# Mutational analysis of a minibinder against a DUF1667 domain-containing protein

The target was a DUF1667 domain-containing protein from the Terrabacteria group.

Target sequence: MGRTGERDARALTCICCPRGCRLTVELGEAGEVAGVRGNACARGAAYARAEVSHPVRSVTTTVPVDGSARLRRLPVRTEREVPRERVLDVVRALAGVRAAAPVEIGDVVAADVAGTGVDVVATARA

Starting binder sequence: GGHEMKMSKKEFVKELKKAAKKKGVKTVNKLSDDDFKIMYSVAKDMHRDNGFSPQQIINLHVEQLA

Structure prediction before any mutation:
Amino acid sequence: MGRTGERDARALTCICCPRGCRLTVELGEAGEVAGVRGNACARGAAYARAEVSHPVRSVTTTVPVDGSARLRRLPVRTEREVPRERVLDVVRALAGVRAAAPVEIGDVVAADVAGTGVDVVATARA
Amino acid sequence: GGHEMKMSKKEFVKELKKAAKKKGVKTVNKLSDDDFKIMYSVAKDMHRDNGFSPQQIINLHVEQLA
Repeated sequence: MGRTGERDARALTCICCPRGCRLTVELGEAGEVAGVRGNACARGAAYARAEVSHPVRSVTTTVPVDGSARLRRLPVRTEREVPRERVLDVVRALAGVRAAAPVEIGDVVAADVAGTGVDVVATARA
Repeated sequence: GGHEMKMSKKEFVKELKKAAKKKGVKTVNKLSDDDFKIMYSVAKDMHRDNGFSPQQIINLHVEQLA
């Protein structure tokens, strides 16, 4: 009932054992753990549940860019994942951000976005 | 997949222009096809990665164009 093959499944490598069991964690519609497979022992299952209980997301968006002959919209993304509950904070913080050409891929467009400790970087030249 | 955005690029650009016009945001008229390709590509990522609906994405883009 709480397990389906068409929902998101997250692959993890267990760190509780030298062999590194490949775990599959099945997620329900609300993002809850619906099941864990691939664990050789109970500690692998507990590890998997703990790891996915704090979901993280990368955030991709555009910001305006000035002074580019090619683009007026610059694609950007967080350089690391942020907690899922912070995604909207990041998007809103980026609403007031503008970039100025020249821009190279990897240039920091916003540092420590929304107080997450994560920088937002350009994913295209401009 | 159920994470893929159902709206085509052509539909996305049409709806983006419609939303911008409704809000009086004229800067959309300065965007090139390269800009729209990038905005659509990013929209697919936002939908796939974070579940934003096409309309939410369009509204965010218009807000930044204003």

All structures and effects on binding described here came from computation rather than measurement.

## 1. D35->E

The first mutation lengthened D35, in binder helix 3, which lay against target L71, R72 and R73 and hydrogen-bonded to the backbone of both arginines. The predicted outcome of D35->E was a large loss of target engagement, so the starting sequence remained the working design. The variant could not be placed reliably on the target. Since the charge was preserved, the backbone hydrogen bonds may have required the shorter reach of aspartate.

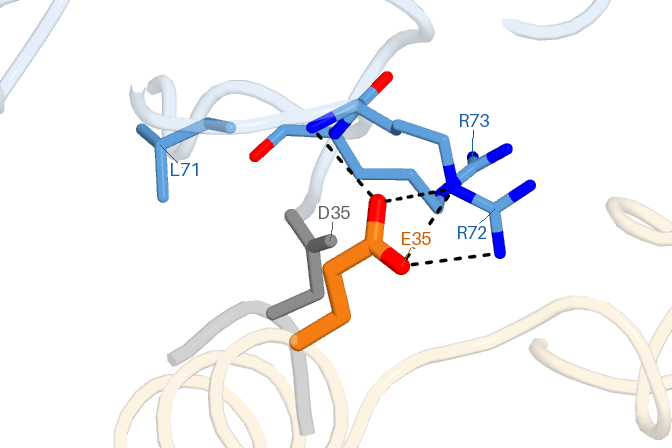
D35->E, with the old side chain in gray, the new one in orange, and target L71, R72 and R73 in blue. Dashes in these pictures mark polar contacts in a single prediction; only those that persist from model to model count as bonds in the text.

## 2. M39->W

Binder M39, one turn along the helix, rested against target R73. Predicted affinity for the M39->W variant fell sharply, and the mutation was dropped. No dependable binding geometry emerged. A rigid indole may have been too bulky for a space that accommodated flexible methionine.

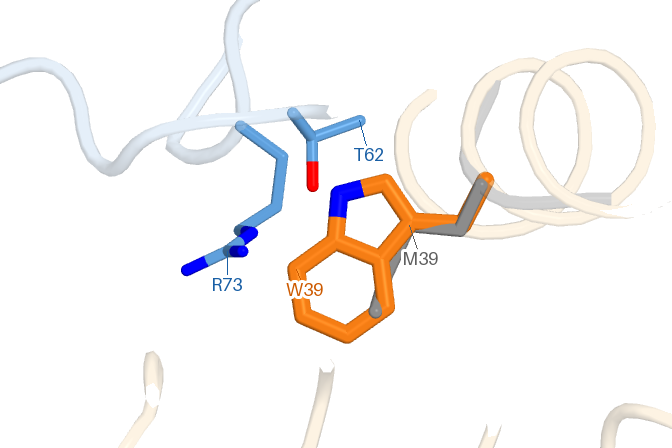
M39->W laid onto the earlier design's pose, with target T62 and R73.

## 3. I38->G

Binder I38, also in helix 3, made nonpolar contact with target L71 and P75. I38->G probably impaired binding severely and was discarded. Although the variant's contacts were uncertain, glycine would offer this patch no side chain and might also loosen the helix.

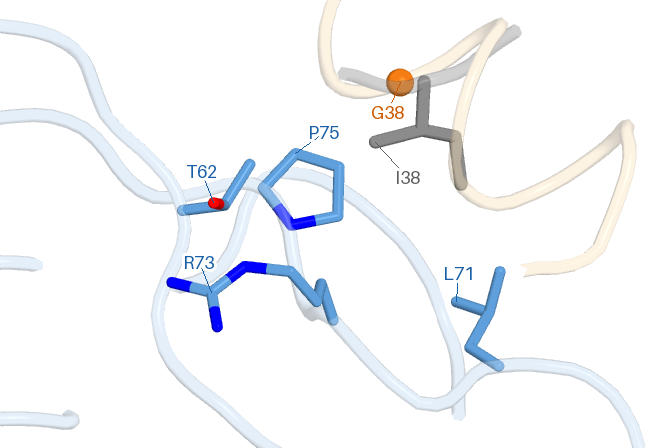
I38->G beside target T62, L71, R73 and P75.

## 4. V42->L

Binder V42, in helix 3, sat against the target strand formed by T60, T61 and T62, and against P75. In the V42->L variant, modelled recognition was far poorer than in the working design, so valine stayed. The complex was too uncertain to interpret, but the longer leucine may have held the helix away from the strand.

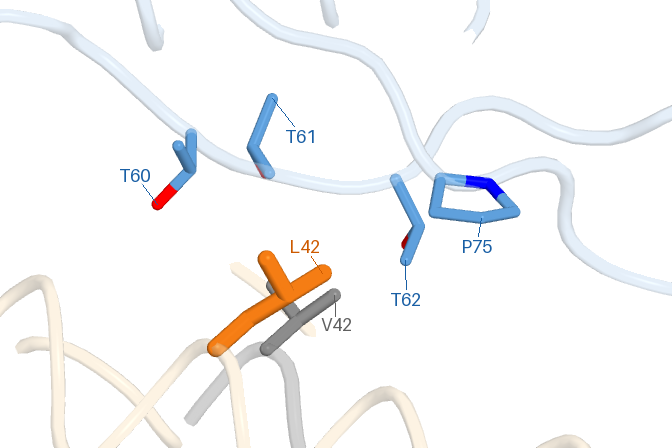
V42->L beside target T60, T61, T62 and P75.

## 5. N50->D

Binder N50, further along helix 3, hydrogen-bonded to the backbone of target S58 and touched V87. Relative to the working design, N50->D made a much poorer predicted binder and was rejected. No trustworthy pose was obtained. Aspartate resembles asparagine in shape, so the likely costs were the loss of a hydrogen-bond donor and a new charge beside nonpolar V87.

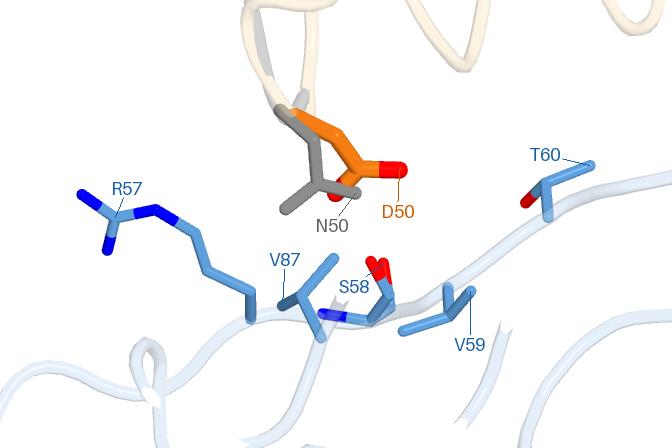
N50->D laid onto the earlier design's pose, with target R57, S58, V59, T60 and V87.

## 6. D45->A

Binder D45, in helix 3, touched target T60 without hydrogen-bonding to it. The computed outcome of D45->A was improved engagement, and this variant became the working design. A45 still lay against T60. Alanine plausibly kept that contact without the cost of stripping water from a carboxylate, and its preference for helices may also have helped.

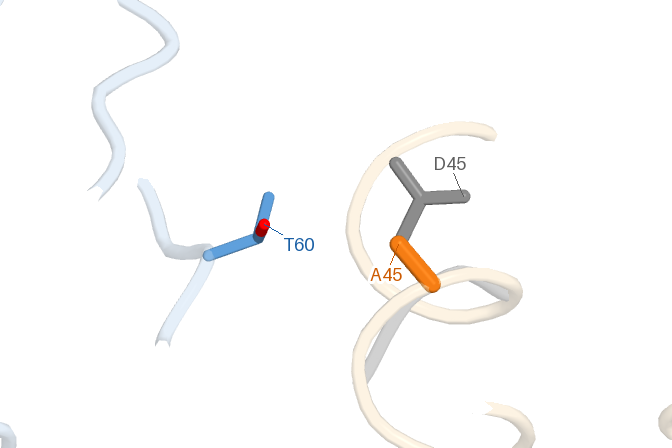
D45->A beside target T60.

## 7. F52->H

Binder F52, in the loop after helix 3, met V87, L88 and V91 on a target helix. Predicted affinity for the F52->H variant dropped steeply, and phenylalanine was retained. The position of the new ring could not be established. Smaller and more polar, histidine was presumably a poor match for this hydrophobic surface.

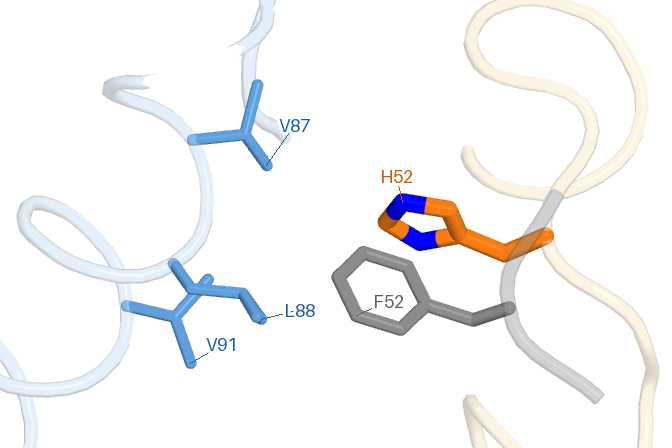
F52->H beside target V87, L88 and V91.

## 8. M46->S

In the working design, M46 of binder helix 3 leaned on target T61. M46->S was predicted to weaken binding greatly and was not kept. S46 hydrogen-bonded to the backbone of target T60 instead, while binder V42 lost contact with target P75. The new bond apparently could not replace the nonpolar packing of methionine.

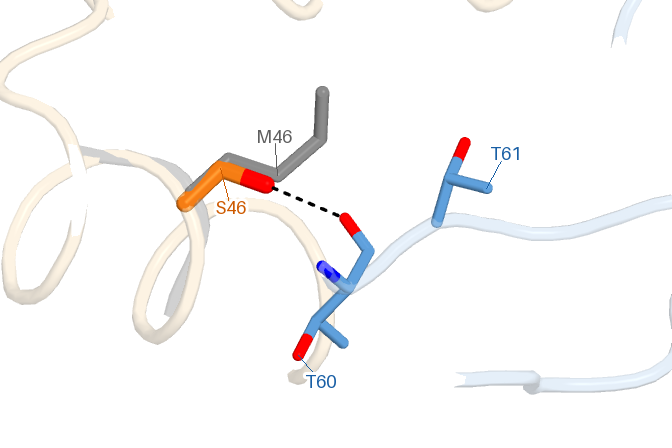
M46->S beside target T60 and T61.

## 9. V42->A

This trial shortened binder V42, which contacted target T60, T61, T62 and P75. In the V42->A variant, computed recognition fell far below that of the working design, which stood unchanged. The variant had no well-defined placement. Together with the leucine result, this suggested a closely fitted site that alanine underfilled and leucine crowded.

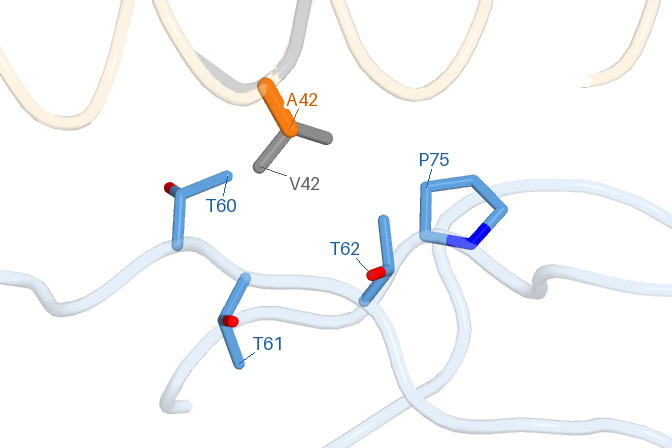
V42->A laid onto the earlier design's pose, with target T60, T61, T62 and P75.

## 10. L31->W

Binder L31, in the loop before helix 3, lay alongside target R72 and R73. Compared with the working design, L31->W gave a far weaker predicted binder and was set aside. No reliable contacts could be assigned. Tryptophan can stack on arginine, but here its bulk may have disturbed the loop's approach to the target.

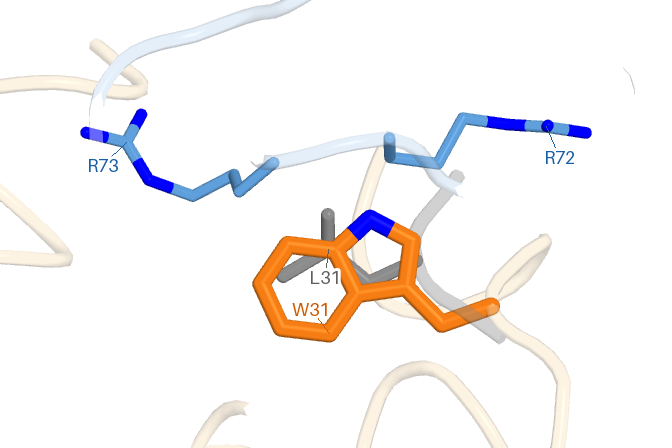
L31->W beside target R72 and R73.

## 11. D35->W

This mutation put an aromatic ring in place of binder D35, which touched target L71 and bonded to the backbone of R72 and R73. The modelled outcome of D35->W was a severe loss of engagement, so aspartate remained. The binding geometry was again unresolved. Both substitutions at this position pointed to a need for a short side chain able to accept hydrogen bonds.

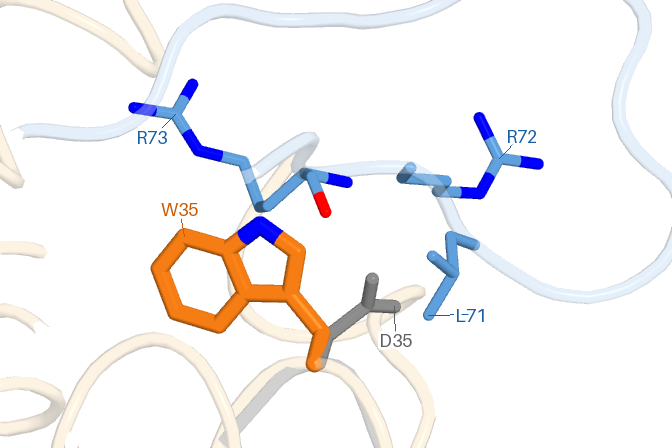
D35->W laid onto the earlier design's pose, with target L71, R72 and R73.

## 12. N50->Q

Binder N50 now touched target R57 and V87 while bonding to the S58 backbone. Expected affinity for the N50->Q variant went down markedly, and it was not adopted. Q50 contacted target V59 and V87 and bonded to the backbone of T60 instead. Binder K30 also lost its proximity to the like-charged target R72, which would not explain a decline. The longer amide seemed to have exchanged its original partner for a less suitable one.

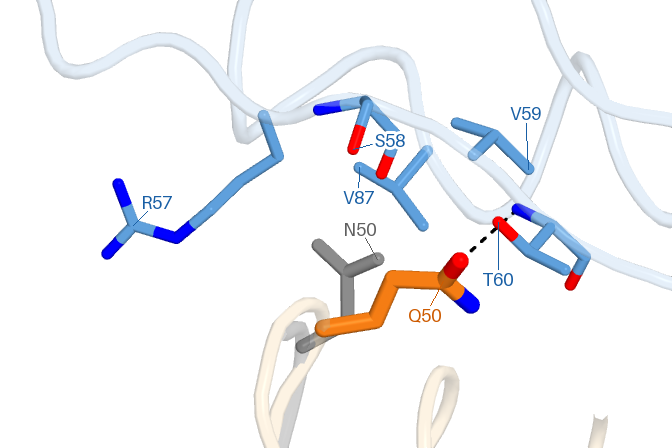
N50->Q beside target R57, S58, V59, T60 and V87.

## 13. I38->M

Methionine was next tried at binder I38, opposite target L71 and P75. I38->M probably caused a major loss of binding, and the working design was unchanged. No credible arrangement of the complex was found. Hydrophobicity alone appeared insufficient, perhaps because a long, unbranched chain fitted this patch poorly.

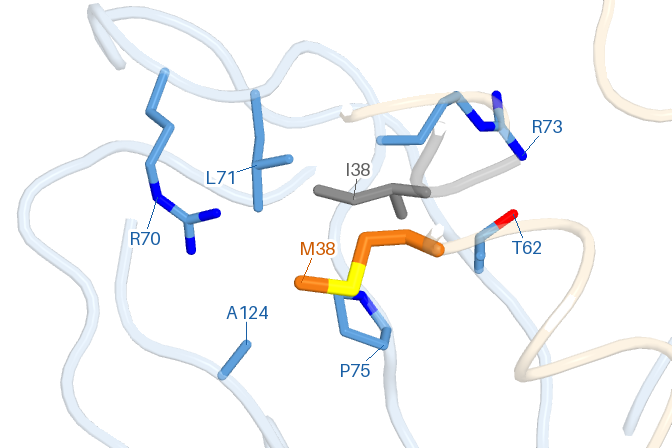
I38->M beside target T62, R70, L71, R73, P75 and A124.

## 14. I38->V

Valine then replaced the same binder isoleucine at its contact with target L71 and P75. In the I38->V variant, predicted recognition was better than in the working design, and the mutation was carried forward with D45->A. V38 touched the same residues, so the contacts did not explain the gain. Unlike glycine or methionine, valine preserved the beta branch, and its compact shape may have fitted more easily than isoleucine.

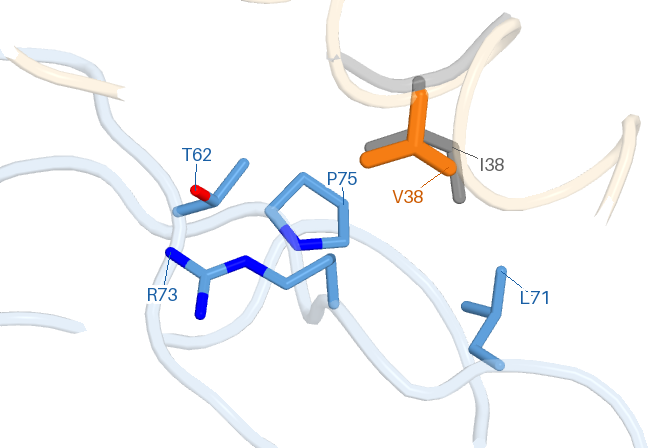
I38->V beside target T62, L71, R73 and P75.

## 15. Q64->I

Binder Q64, in helix 4, hydrogen-bonded to target T61, T62 and R73, including the T62 backbone. Relative to the working design, Q64->I made a better predicted binder and was incorporated. I64 only grazed target T61, T62, R73 and V91. Elsewhere, binder D34, M46 and L60 gained contacts with target R70, T61 and L88, respectively, while binder L31 ceased to pack against R72, as did D35 and M39 against R73. The benefit may have arisen from this resettling of the interface more than from direct packing by isoleucine.

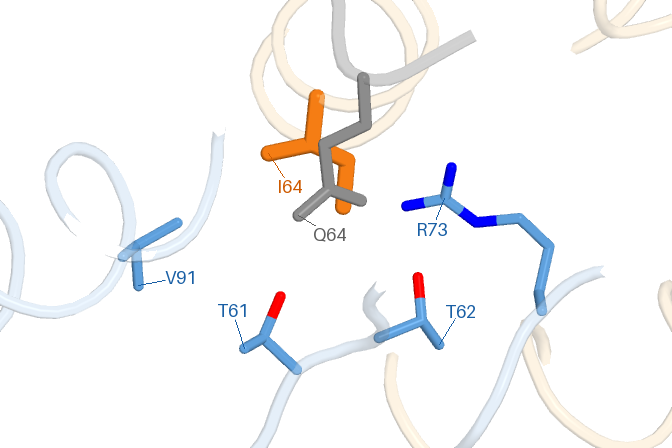
Q64->I beside target T61, T62, R73 and V91.

## 16. D34->A

Binder D34, in helix 3, had come to rest against target R70. The predicted outcome of D34->A was essentially no change in engagement, and the working design kept aspartate. A34 made only marginal contact with target R70 and L71, suggesting that the original contact had contributed little.

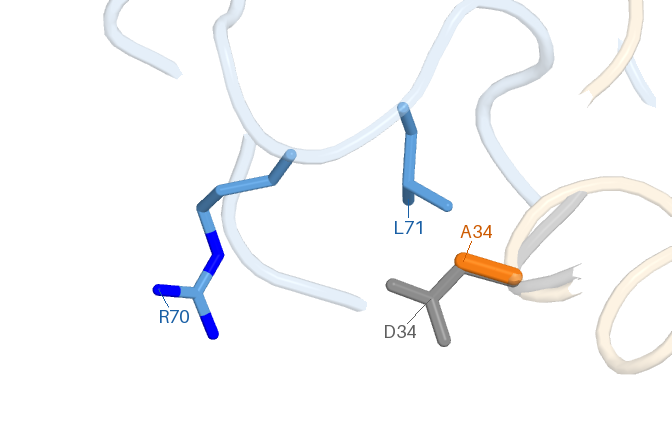
D34->A beside target R70 and L71.

## The final design and the target's preferences

The best design carried I38->V/D45->A/Q64->I. It was predicted to bind far better than the starting design, with a confidently modelled interface.

Final binder sequence: GGHEMKMSKKEFVKELKKAAKKKGVKTVNKLSDDDFKVMYSVAKAMHRDNGFSPQQIINLHVEILA

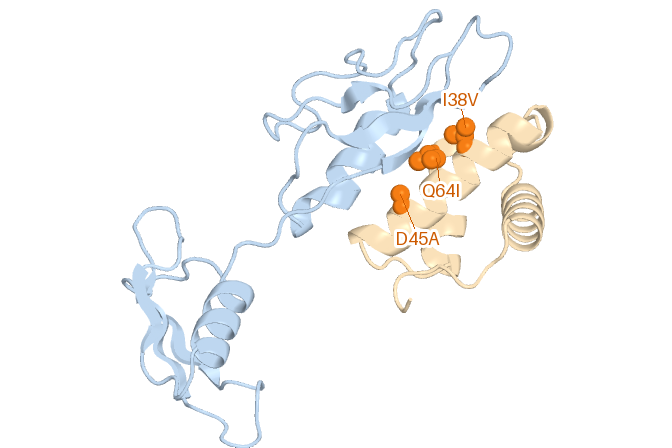
The whole final complex, with the target in pale blue, the binder in pale orange and the side chains that differ from the start as orange spheres.

The predictions favored an interface carried by binder helix 3 and its flanking loops. Short polar residues, D35 and N50, suited the target backbone at R72 and R73 and at S58, respectively. Between them, the preferred binder side chains were nonpolar: compact, branched V38 against target L71 and P75, and V42, small A45 and flexible M46 along the threonine strand. Binder F52 supplied a hydrophobic ring for target V87 and L88. In helix 4, isoleucine was preferred at position 64 despite the hydrogen bonds of glutamine, whereas position 34 in helix 3 tolerated either aspartate or alanine.

The predictions argued against lengthening binder D35 or N50, placing a negative charge at 45 or 50, resizing V42, using glycine or methionine at 38, making 46 or 52 more polar, and introducing tryptophan at 31, 35 or 39.